Scientist: A loop phenylalanine stands out among the acidic residues of this site, on a plasmid stabilization system protein from Sphaerospermopsis.

The target is: MNIAWTPKSLRSFKRLIRKYPNLRPLIEQTLLQLAEDPFYPSLRTHKLKGELANVWSCSIDYNYRILFEFVENTEDQQEAILLLNLGTHDEVY

The starting nanobody is: QVQLVESGGGLVQPGRSLRLSCAASGYGFSALGSAWYRQAPGKQRELVASIRRSGRTNYADSVKGRFTISRDNGKNTVYLQMNSLKPEDTAVYYCNVGGKVYWGQGTQVTVSS

Predicted complex (target, then binder):
Amino acid sequence: MNIAWTPKSLRSFKRLIRKYPNLRPLIEQTLLQLAEDPFYPSLRTHKLKGELANVWSCSIDYNYRILFEFVENTEDQQEAILLLNLGTHDEVY
Amino acid sequence: QVQLVESGGGLVQPGRSLRLSCAASGYGFSALGSAWYRQAPGKQRELVASIRRSGRTNYADSVKGRFTISRDNGKNTVYLQMNSLKPEDTAVYYCNVGGKVYWGQGTQVTVSS
Repeated sequence: MNIAWTPKSLRSFKRLIRKYPNLRPLIEQTLLQLAEDPFYPSLRTHKLKGELANVWSCSIDYNYRILFEFVENTEDQQEAILLLNLGTHDEVY
Repeated sequence: QVQLVESGGGLVQPGRSLRLSCAASGYGFSALGSAWYRQAPGKQRELVASIRRSGRTNYADSVKGRFTISRDNGKNTVYLQMNSLKPEDTAVYYCNVGGKVYWGQGTQVTVSS
């Protein structure tokens, strides 16, 4: 699947890698796995409940999460993952 | 993890009907679009029909009016009803979920006199 960024998710990514440069390869590896198989077991992908309906979460590591949604282009049948936010559990929930 | 199992293929005479089923397991079936592809010997895999999570369908020109894709989210199953089968419909039919991410192993459909 293609990975698409929102302005918020891009800002969060830039903030995280500036503050924690060693997190960059973990985030990039997680995004590659998410694009290849979004339900790969180590991602621990799950749907959020309540007001965050249609929002999904996966793990970068024990502390860091990616929030995203699945989107479809109705014209060309392309499916994509739209990144909504990245951060610690408390930062993204 | 999404796992897909196709069934319902077989040998049939021209003009007959078959119904293919694809049973999905795991998370995320209803969050993703579904499709049927087919591959004849020596040819590239081609899209036959697709159904979006909204229910909107799309068909290859060669099957319009003969084939119908549908899904039952309660059973995690996508179907392909194939009517008025022709010899050129002979192929391995593959279930697909998630825009080419998840694939079944395929079911053979053979249309021959």

Colleague: All structures and outcomes here are computed, not measured. Numbering is sequential along each chain, with no antibody scheme. The binder's CDR1 rests against target Phe39, Trp56 and Phe70, CDR2 meets Glu72, Thr74 and Gln77, and CDR3 reaches Met1 and Asp37.

Scientist: In the binder, is serine 50 to glycine with glycine 98 to tyrosine deleterious to binding?

Colleague: Yes, it is predicted to be deleterious. Ser50 gives up the hydroxyl that hydrogen bonds to target Gln77, while a large ring arrives near target Met1 and Glu79. No reliable pose emerges, and either substitution could be responsible.

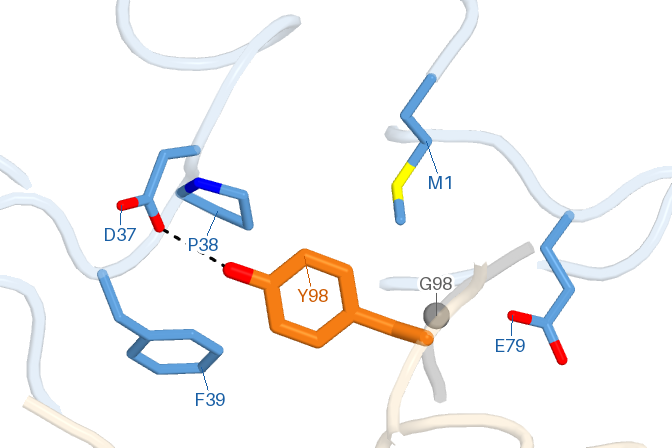
Glycine 98 to tyrosine near target Met1, Asp37 and Glu79, with the old residue gray, the new orange and the target blue. Each close-up shows one of several predicted models, with close polar atoms joined by dashes; some don't hold up in repeat predictions, and the text doesn't count them.

Scientist: Can you tell me whether tyrosine 27 to methionine improves or worsens binding?

Colleague: It improves predicted binding and becomes the running best. Both residues lie against target Phe39 from CDR1. Flexible methionine may fit the ring better, though the contacts alone don't explain the gain.

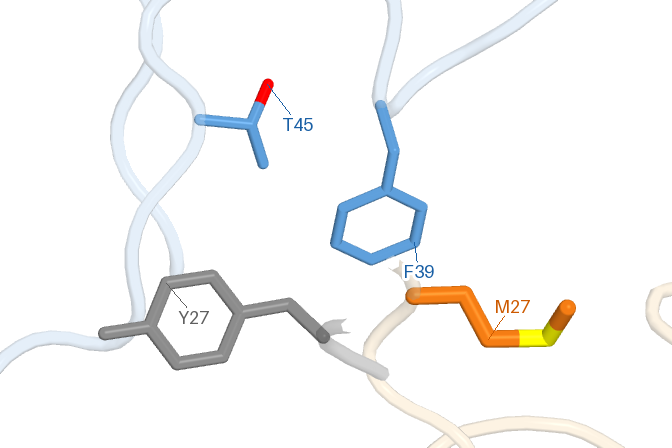
Tyrosine 27 to methionine beside target Phe39 and Thr45.

Scientist: Is this binder improved by glycine 98 to serine with tyrosine 102 to phenylalanine?

Colleague: It appears not; predicted binding worsens greatly, with no dependable pose. In CDR3, Tyr102 covers target Asp37, Pro38 and Phe39, hydrogen bonding to Asp37 and the Phe39 backbone. Losing its hydroxyl may matter, but so may adding a side chain at 98.

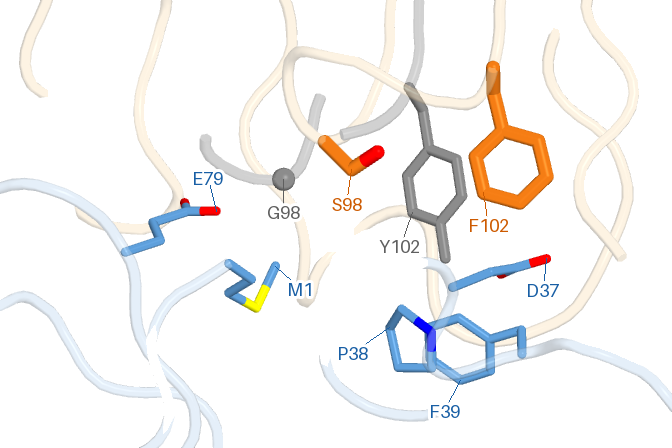
Tyrosine 102 to phenylalanine and glycine 98 to serine near target Asp37, Phe39 and Glu79.

Scientist: Is leucine 32 to isoleucine with glycine 33 to leucine deleterious?

Colleague: Yes, strongly so in the prediction. In CDR1, Leu32 touches target Met1 and Phe70, and the Gly33 backbone hydrogen bonds to target Glu79. The variant cannot be placed reliably; altered branching or added bulk may crowd this patch.

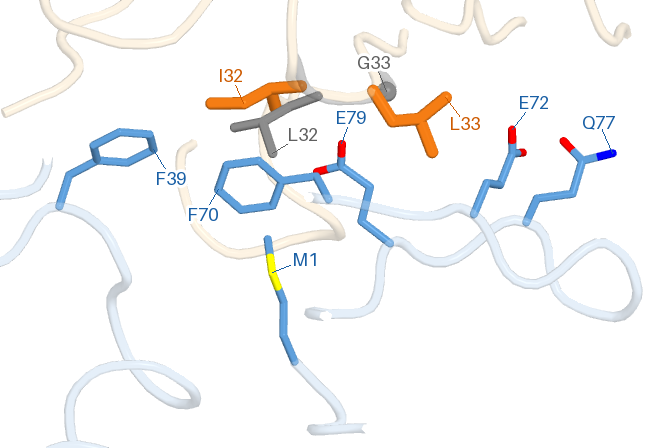
Leucine 32 to isoleucine and glycine 33 to leucine near target Met1, Phe70 and Glu79.

Scientist: Does glycine 33 to aspartate improve or worsen binding?

Colleague: It sharply worsens modelled binding, leaving the pose uncertain. A carboxylate could repel target Glu79, or there may simply be no room for a side chain.

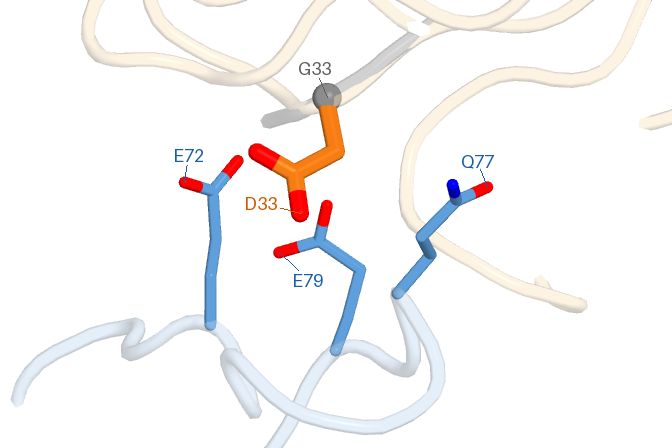
Glycine 33 to aspartate, laid onto the earlier pose, near target Glu72, Gln77 and Glu79.

Scientist: Is the binder improved by arginine 52 to leucine?

Colleague: It appears not; predicted binding is about the same, so the running best stands. This CDR2 position keeps touching target Glu72 but loses its hydrogen bond to the Thr74 backbone. A new bond from the binder's Gly99 backbone to target Glu79 may compensate.

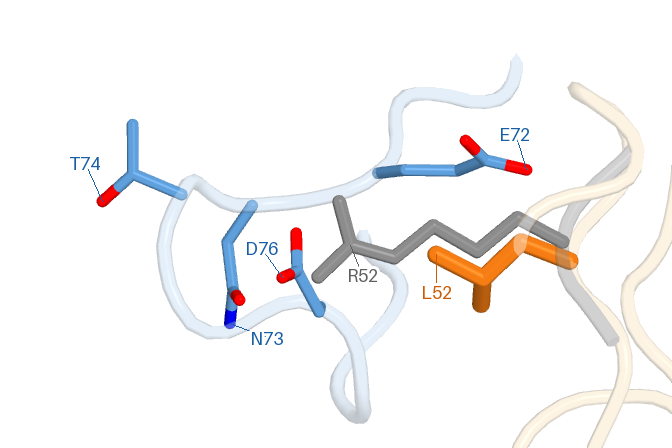
Arginine 52 to leucine beside target Glu72 and Thr74.

Scientist: Is glycine 28 to alanine with glycine 99 to asparagine deleterious?

Colleague: Yes, it is computed to be highly deleterious. The binder's Gly28 only grazes target Phe39 and Trp56, as Gly99 does target Glu79. The loops may need glycine's small size or flexibility at one of these positions, but there is no trustworthy pose to check.

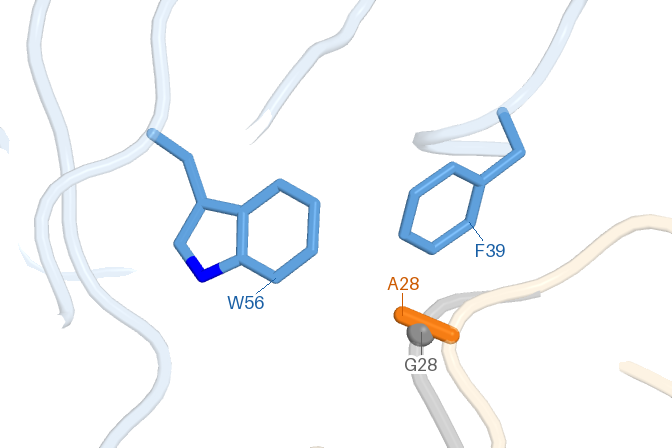
Glycine 28 to alanine beside target Phe39 and Trp56.

Scientist: Can you tell me whether arginine 53 to proline improves or worsens binding?

Colleague: It greatly worsens predicted binding, and no clear pose remains. In CDR2, Arg53 hydrogen bonds to the target's Phe70 backbone and, through its own backbone, to Glu72. Proline is rigid and lacks an amide hydrogen, which probably disrupts that arrangement.

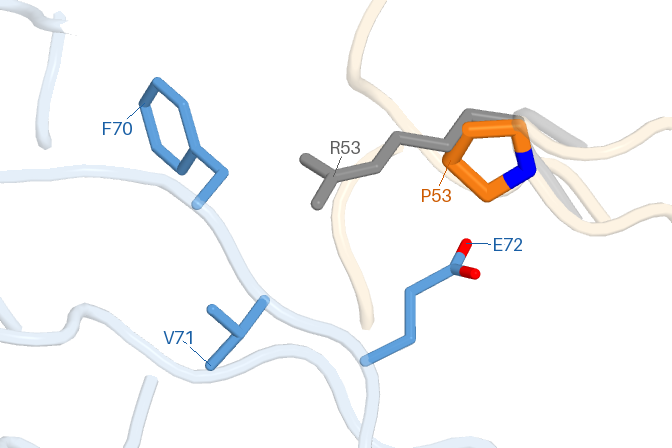
Arginine 53 to proline, laid onto the earlier pose, beside target Phe70, Val71 and Glu72.

Scientist: Is the binder improved by glycine 28 to serine, glycine 33 to serine and tyrosine 102 to threonine together?

Colleague: It appears not; expected binding is far worse. This step adds side chains near target Trp56 and Glu79 and removes the ring lying over target Pro38. With the pose unresolved, no single substitution can be blamed.

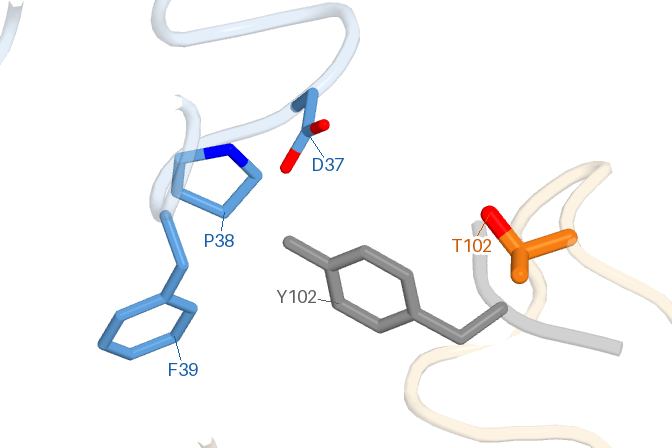
Tyrosine 102 to threonine, laid onto the earlier pose, near target Asp37, Pro38 and Phe39.

Scientist: Is combining arginine 52 to tyrosine, arginine 53 to phenylalanine and tyrosine 102 to phenylalanine deleterious?

Colleague: Yes, severely, according to the prediction, which offers no convincing pose. Rings replace positive charges beside target Glu72, and the hydroxyl near target Asp37 disappears. Any of these could contribute.

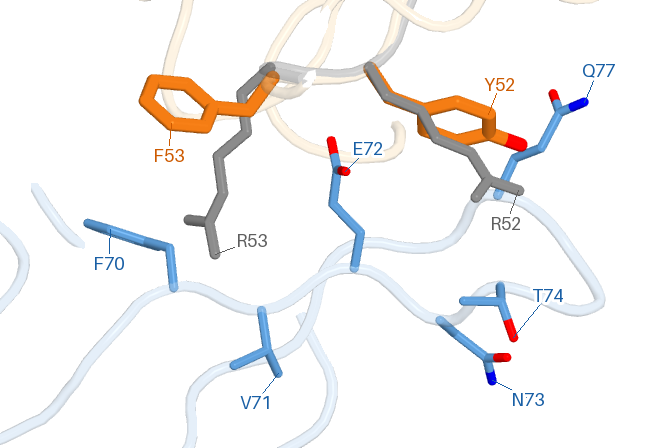
Arginine 53 to phenylalanine and arginine 52 to tyrosine, laid onto the earlier pose, near target Phe70, Glu72 and Thr74.

Scientist: Does valine 101 to alanine with tyrosine 102 to isoleucine improve or worsen binding?

Colleague: It makes computed binding much worse, with no settled pose. Alanine may fall short of target Met1, which valine touches, and isoleucine has neither tyrosine's ring nor its hydroxyl.

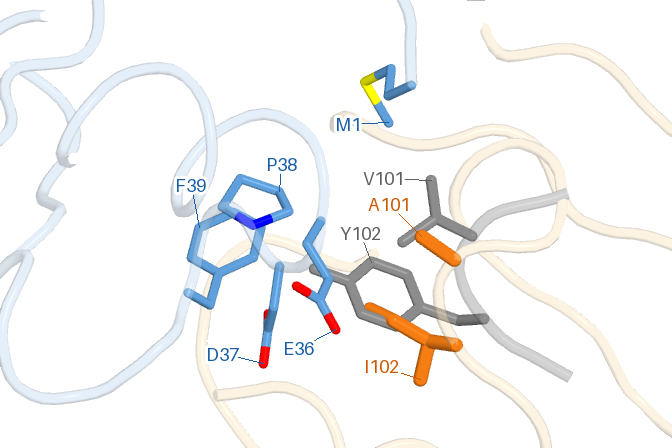
Tyrosine 102 to isoleucine and valine 101 to alanine near target Met1, Asp37 and Phe39.

Scientist: Is the binder improved by arginine 52 to leucine with arginine 56 to serine?

Colleague: It appears so; predicted binding improves, and both join Met27 in the running best. Leu52 now nestles among target Glu72, Thr74, Gln77 and Glu79. Also in CDR2, Arg56 has no steady partner, whereas Ser56 touches target Thr74 and hydrogen bonds to Gln77. The binder's Ser54 gains hydrogen bonds to target Glu72, and its Gln1 backbone bonds to that of target Phe39. Since Leu52 alone looks neutral, the gain probably comes from Ser56 or the pairing.

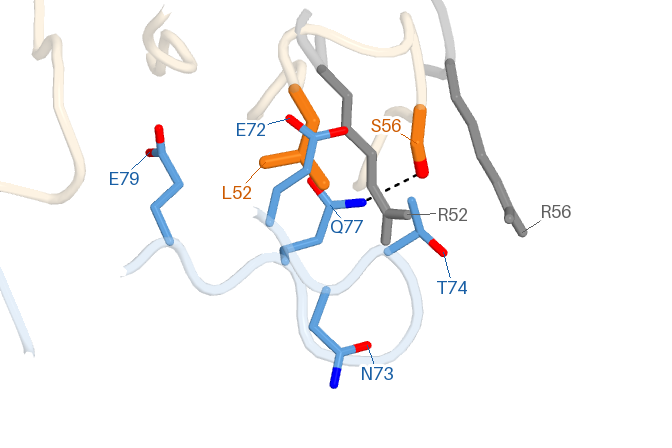
Arginine 52 to leucine and arginine 56 to serine near target Glu72, Thr74, Gln77 and Glu79.

Scientist: Is serine 54 to lysine deleterious?

Colleague: No, it is predicted to be neutral, and it isn't kept. Lysine retains the backbone hydrogen bond to target Glu72 but trades the side-chain bond for packing. Binder Leu52 loses touch with target Glu79, and Ser56 loses its bond to target Gln77, perhaps offsetting any charge attraction.

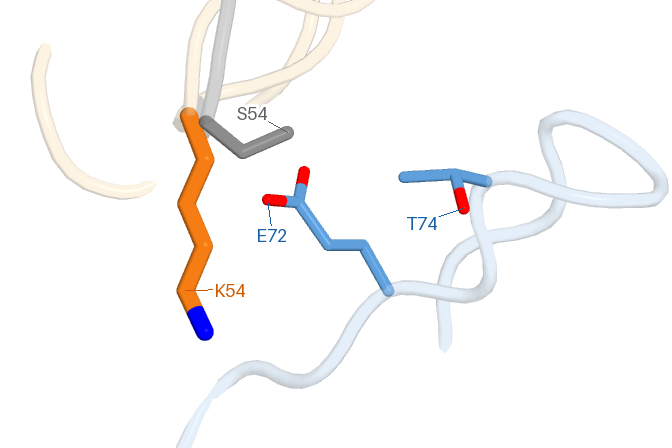
Serine 54 to lysine beside target Glu72 and Thr74.

Scientist: Can you tell me whether tyrosine 102 to tryptophan improves or worsens binding?

Colleague: It worsens modelled binding drastically, leaving no credible pose. Being aromatic is apparently not enough here: the larger ring probably cannot reproduce tyrosine's fit and hydrogen bonds at target Asp37 and Phe39.

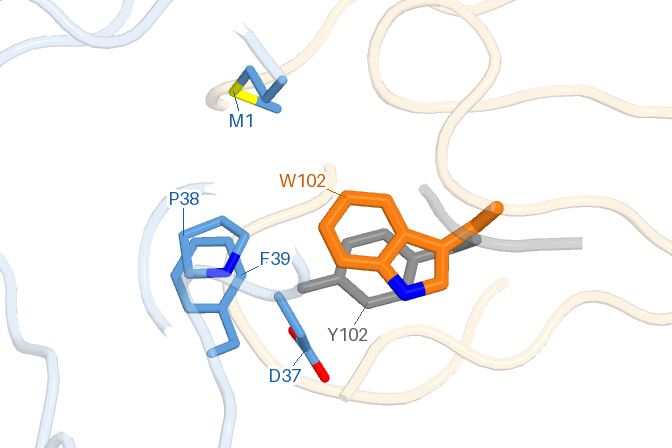
Tyrosine 102 to tryptophan near target Asp37, Pro38 and Phe39.

Scientist: Is the binder improved by arginine 53 to lysine, serine 54 to lysine and glycine 99 to serine?

Colleague: It appears so in the prediction, and all three enter the running best. Lys53 preserves arginine's hydrogen bonds, and both lysines lie against target Glu72. In CDR3, Ser99 adds a side-chain hydrogen bond to target Glu79 alongside its backbone one. The binder's Ser56 backbone gains a bond to target Gln77, while its Gln1 loses the one to target Phe39. Lys54 alone looks neutral, but the credit can't be divided further.

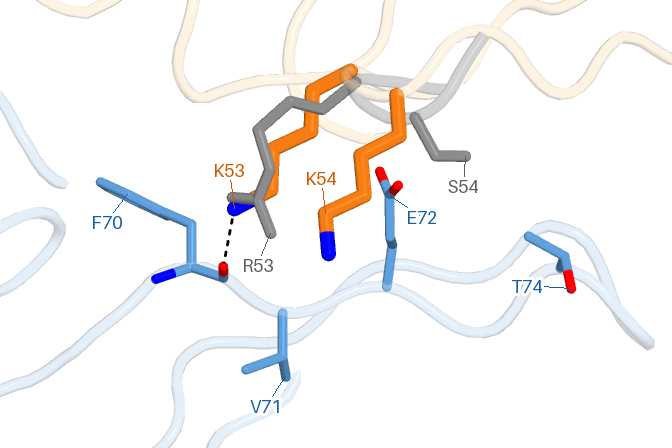
Arginine 53 to lysine and serine 54 to lysine near target Phe70, Glu72 and Thr74.

Scientist: Is asparagine 58 to glutamine with tyrosine 102 to threonine deleterious?

Colleague: Yes, it is predicted to be very deleterious. In CDR2, Gln58 meets target Gln77 as asparagine does, but Thr102 only brushes target Asp37 and loses tyrosine's hydrogen bonds. Binder Val2 also leaves target Phe39, and Ser99 stops bonding to target Glu79. New packing of binder Leu32 on target Phe39 and Val101 on target Glu36 doesn't compensate. Threonine is the likelier cause, though it isn't isolated.

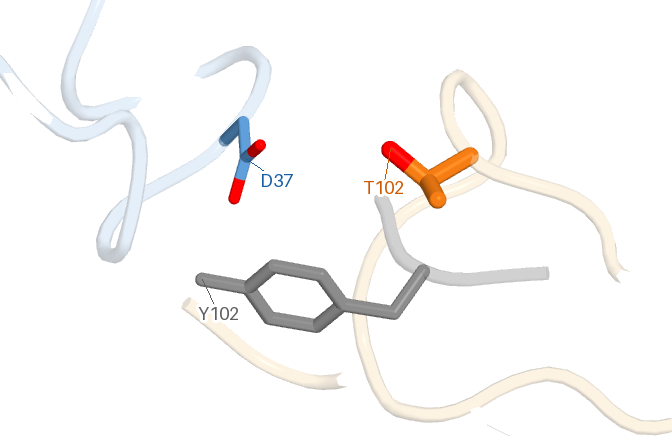
Tyrosine 102 to threonine beside target Asp37, with the old binder laid onto the new pose.

Scientist: Does leucine 52 to arginine improve or worsen binding?

Colleague: It greatly worsens expected binding. Arginine still touches target Glu72 and Gln77, but no longer Thr74 or Glu79. The hydrogen bonds from binder Ser50 to target Gln77 and from the Lys54 backbone to target Glu72 vanish, as does Met27's contact with target Trp56, although Ser99 gains a bond to the target's Glu79 backbone. The opposite swap looks neutral in the earlier design, so leucine's value seems to depend on its neighbours.

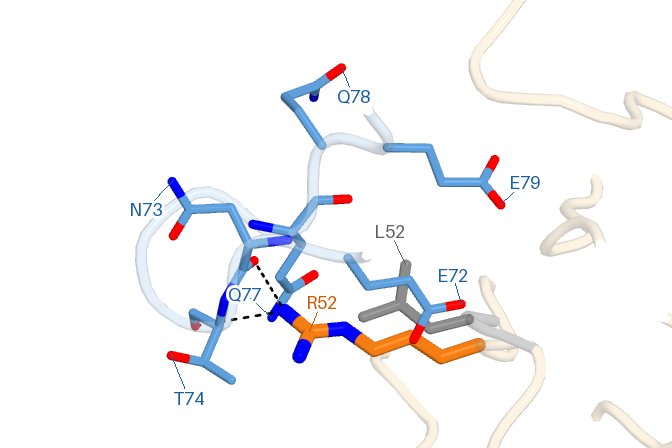
Leucine 52 to arginine near target Glu72, Thr74, Gln77 and Glu79.

Scientist: Which design is best overall?

Colleague: The one carrying Met27, Leu52, Lys53, Lys54, Ser56 and Ser99. It is predicted to bind far better than the start, with a confidently modelled interface.

Its sequence is: QVQLVESGGGLVQPGRSLRLSCAASGMGFSALGSAWYRQAPGKQRELVASILKKGSTNYADSVKGRFTISRDNGKNTVYLQMNSLKPEDTAVYYCNVGSKVYWGQGTQVTVSS

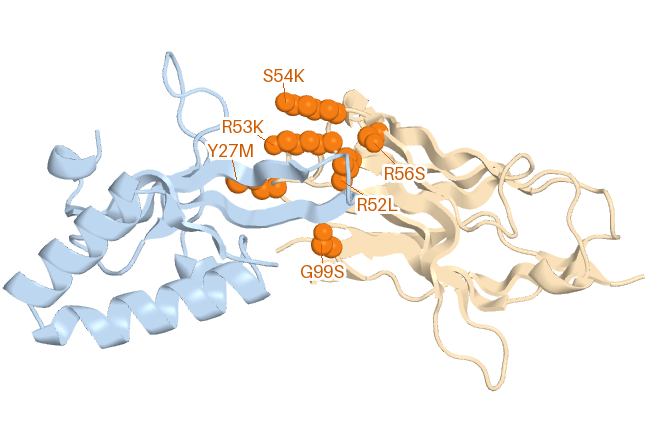
The final complex, with the target pale blue, the binder pale orange and side chains that differ from the start as orange spheres.

Scientist: What does this target want from a binder?

Colleague: The predictions favor tyrosine at binder position 102, packing and hydrogen bonding along the target's Asp37 to Phe39 loop. They favor nonpolar Met27, Ala31 and Leu32 against the target's aromatic Phe39, Trp56 and Phe70. Around target Glu72, Thr74, Gln77 and Glu79, they favor Leu52 together with lysines at 53 and 54 and small, hydrogen-bonding serines at 50, 56 and 99.

They disfavor aspartate at 33, proline at 53, tryptophan at 102 and, once its neighbours have changed, arginine at 52. Every variant replacing the binder's Tyr102, Gly28, Gly33 or Gly98 fares worse, so those are best left alone, though the evidence for 28 and 98 comes only from combined substitutions.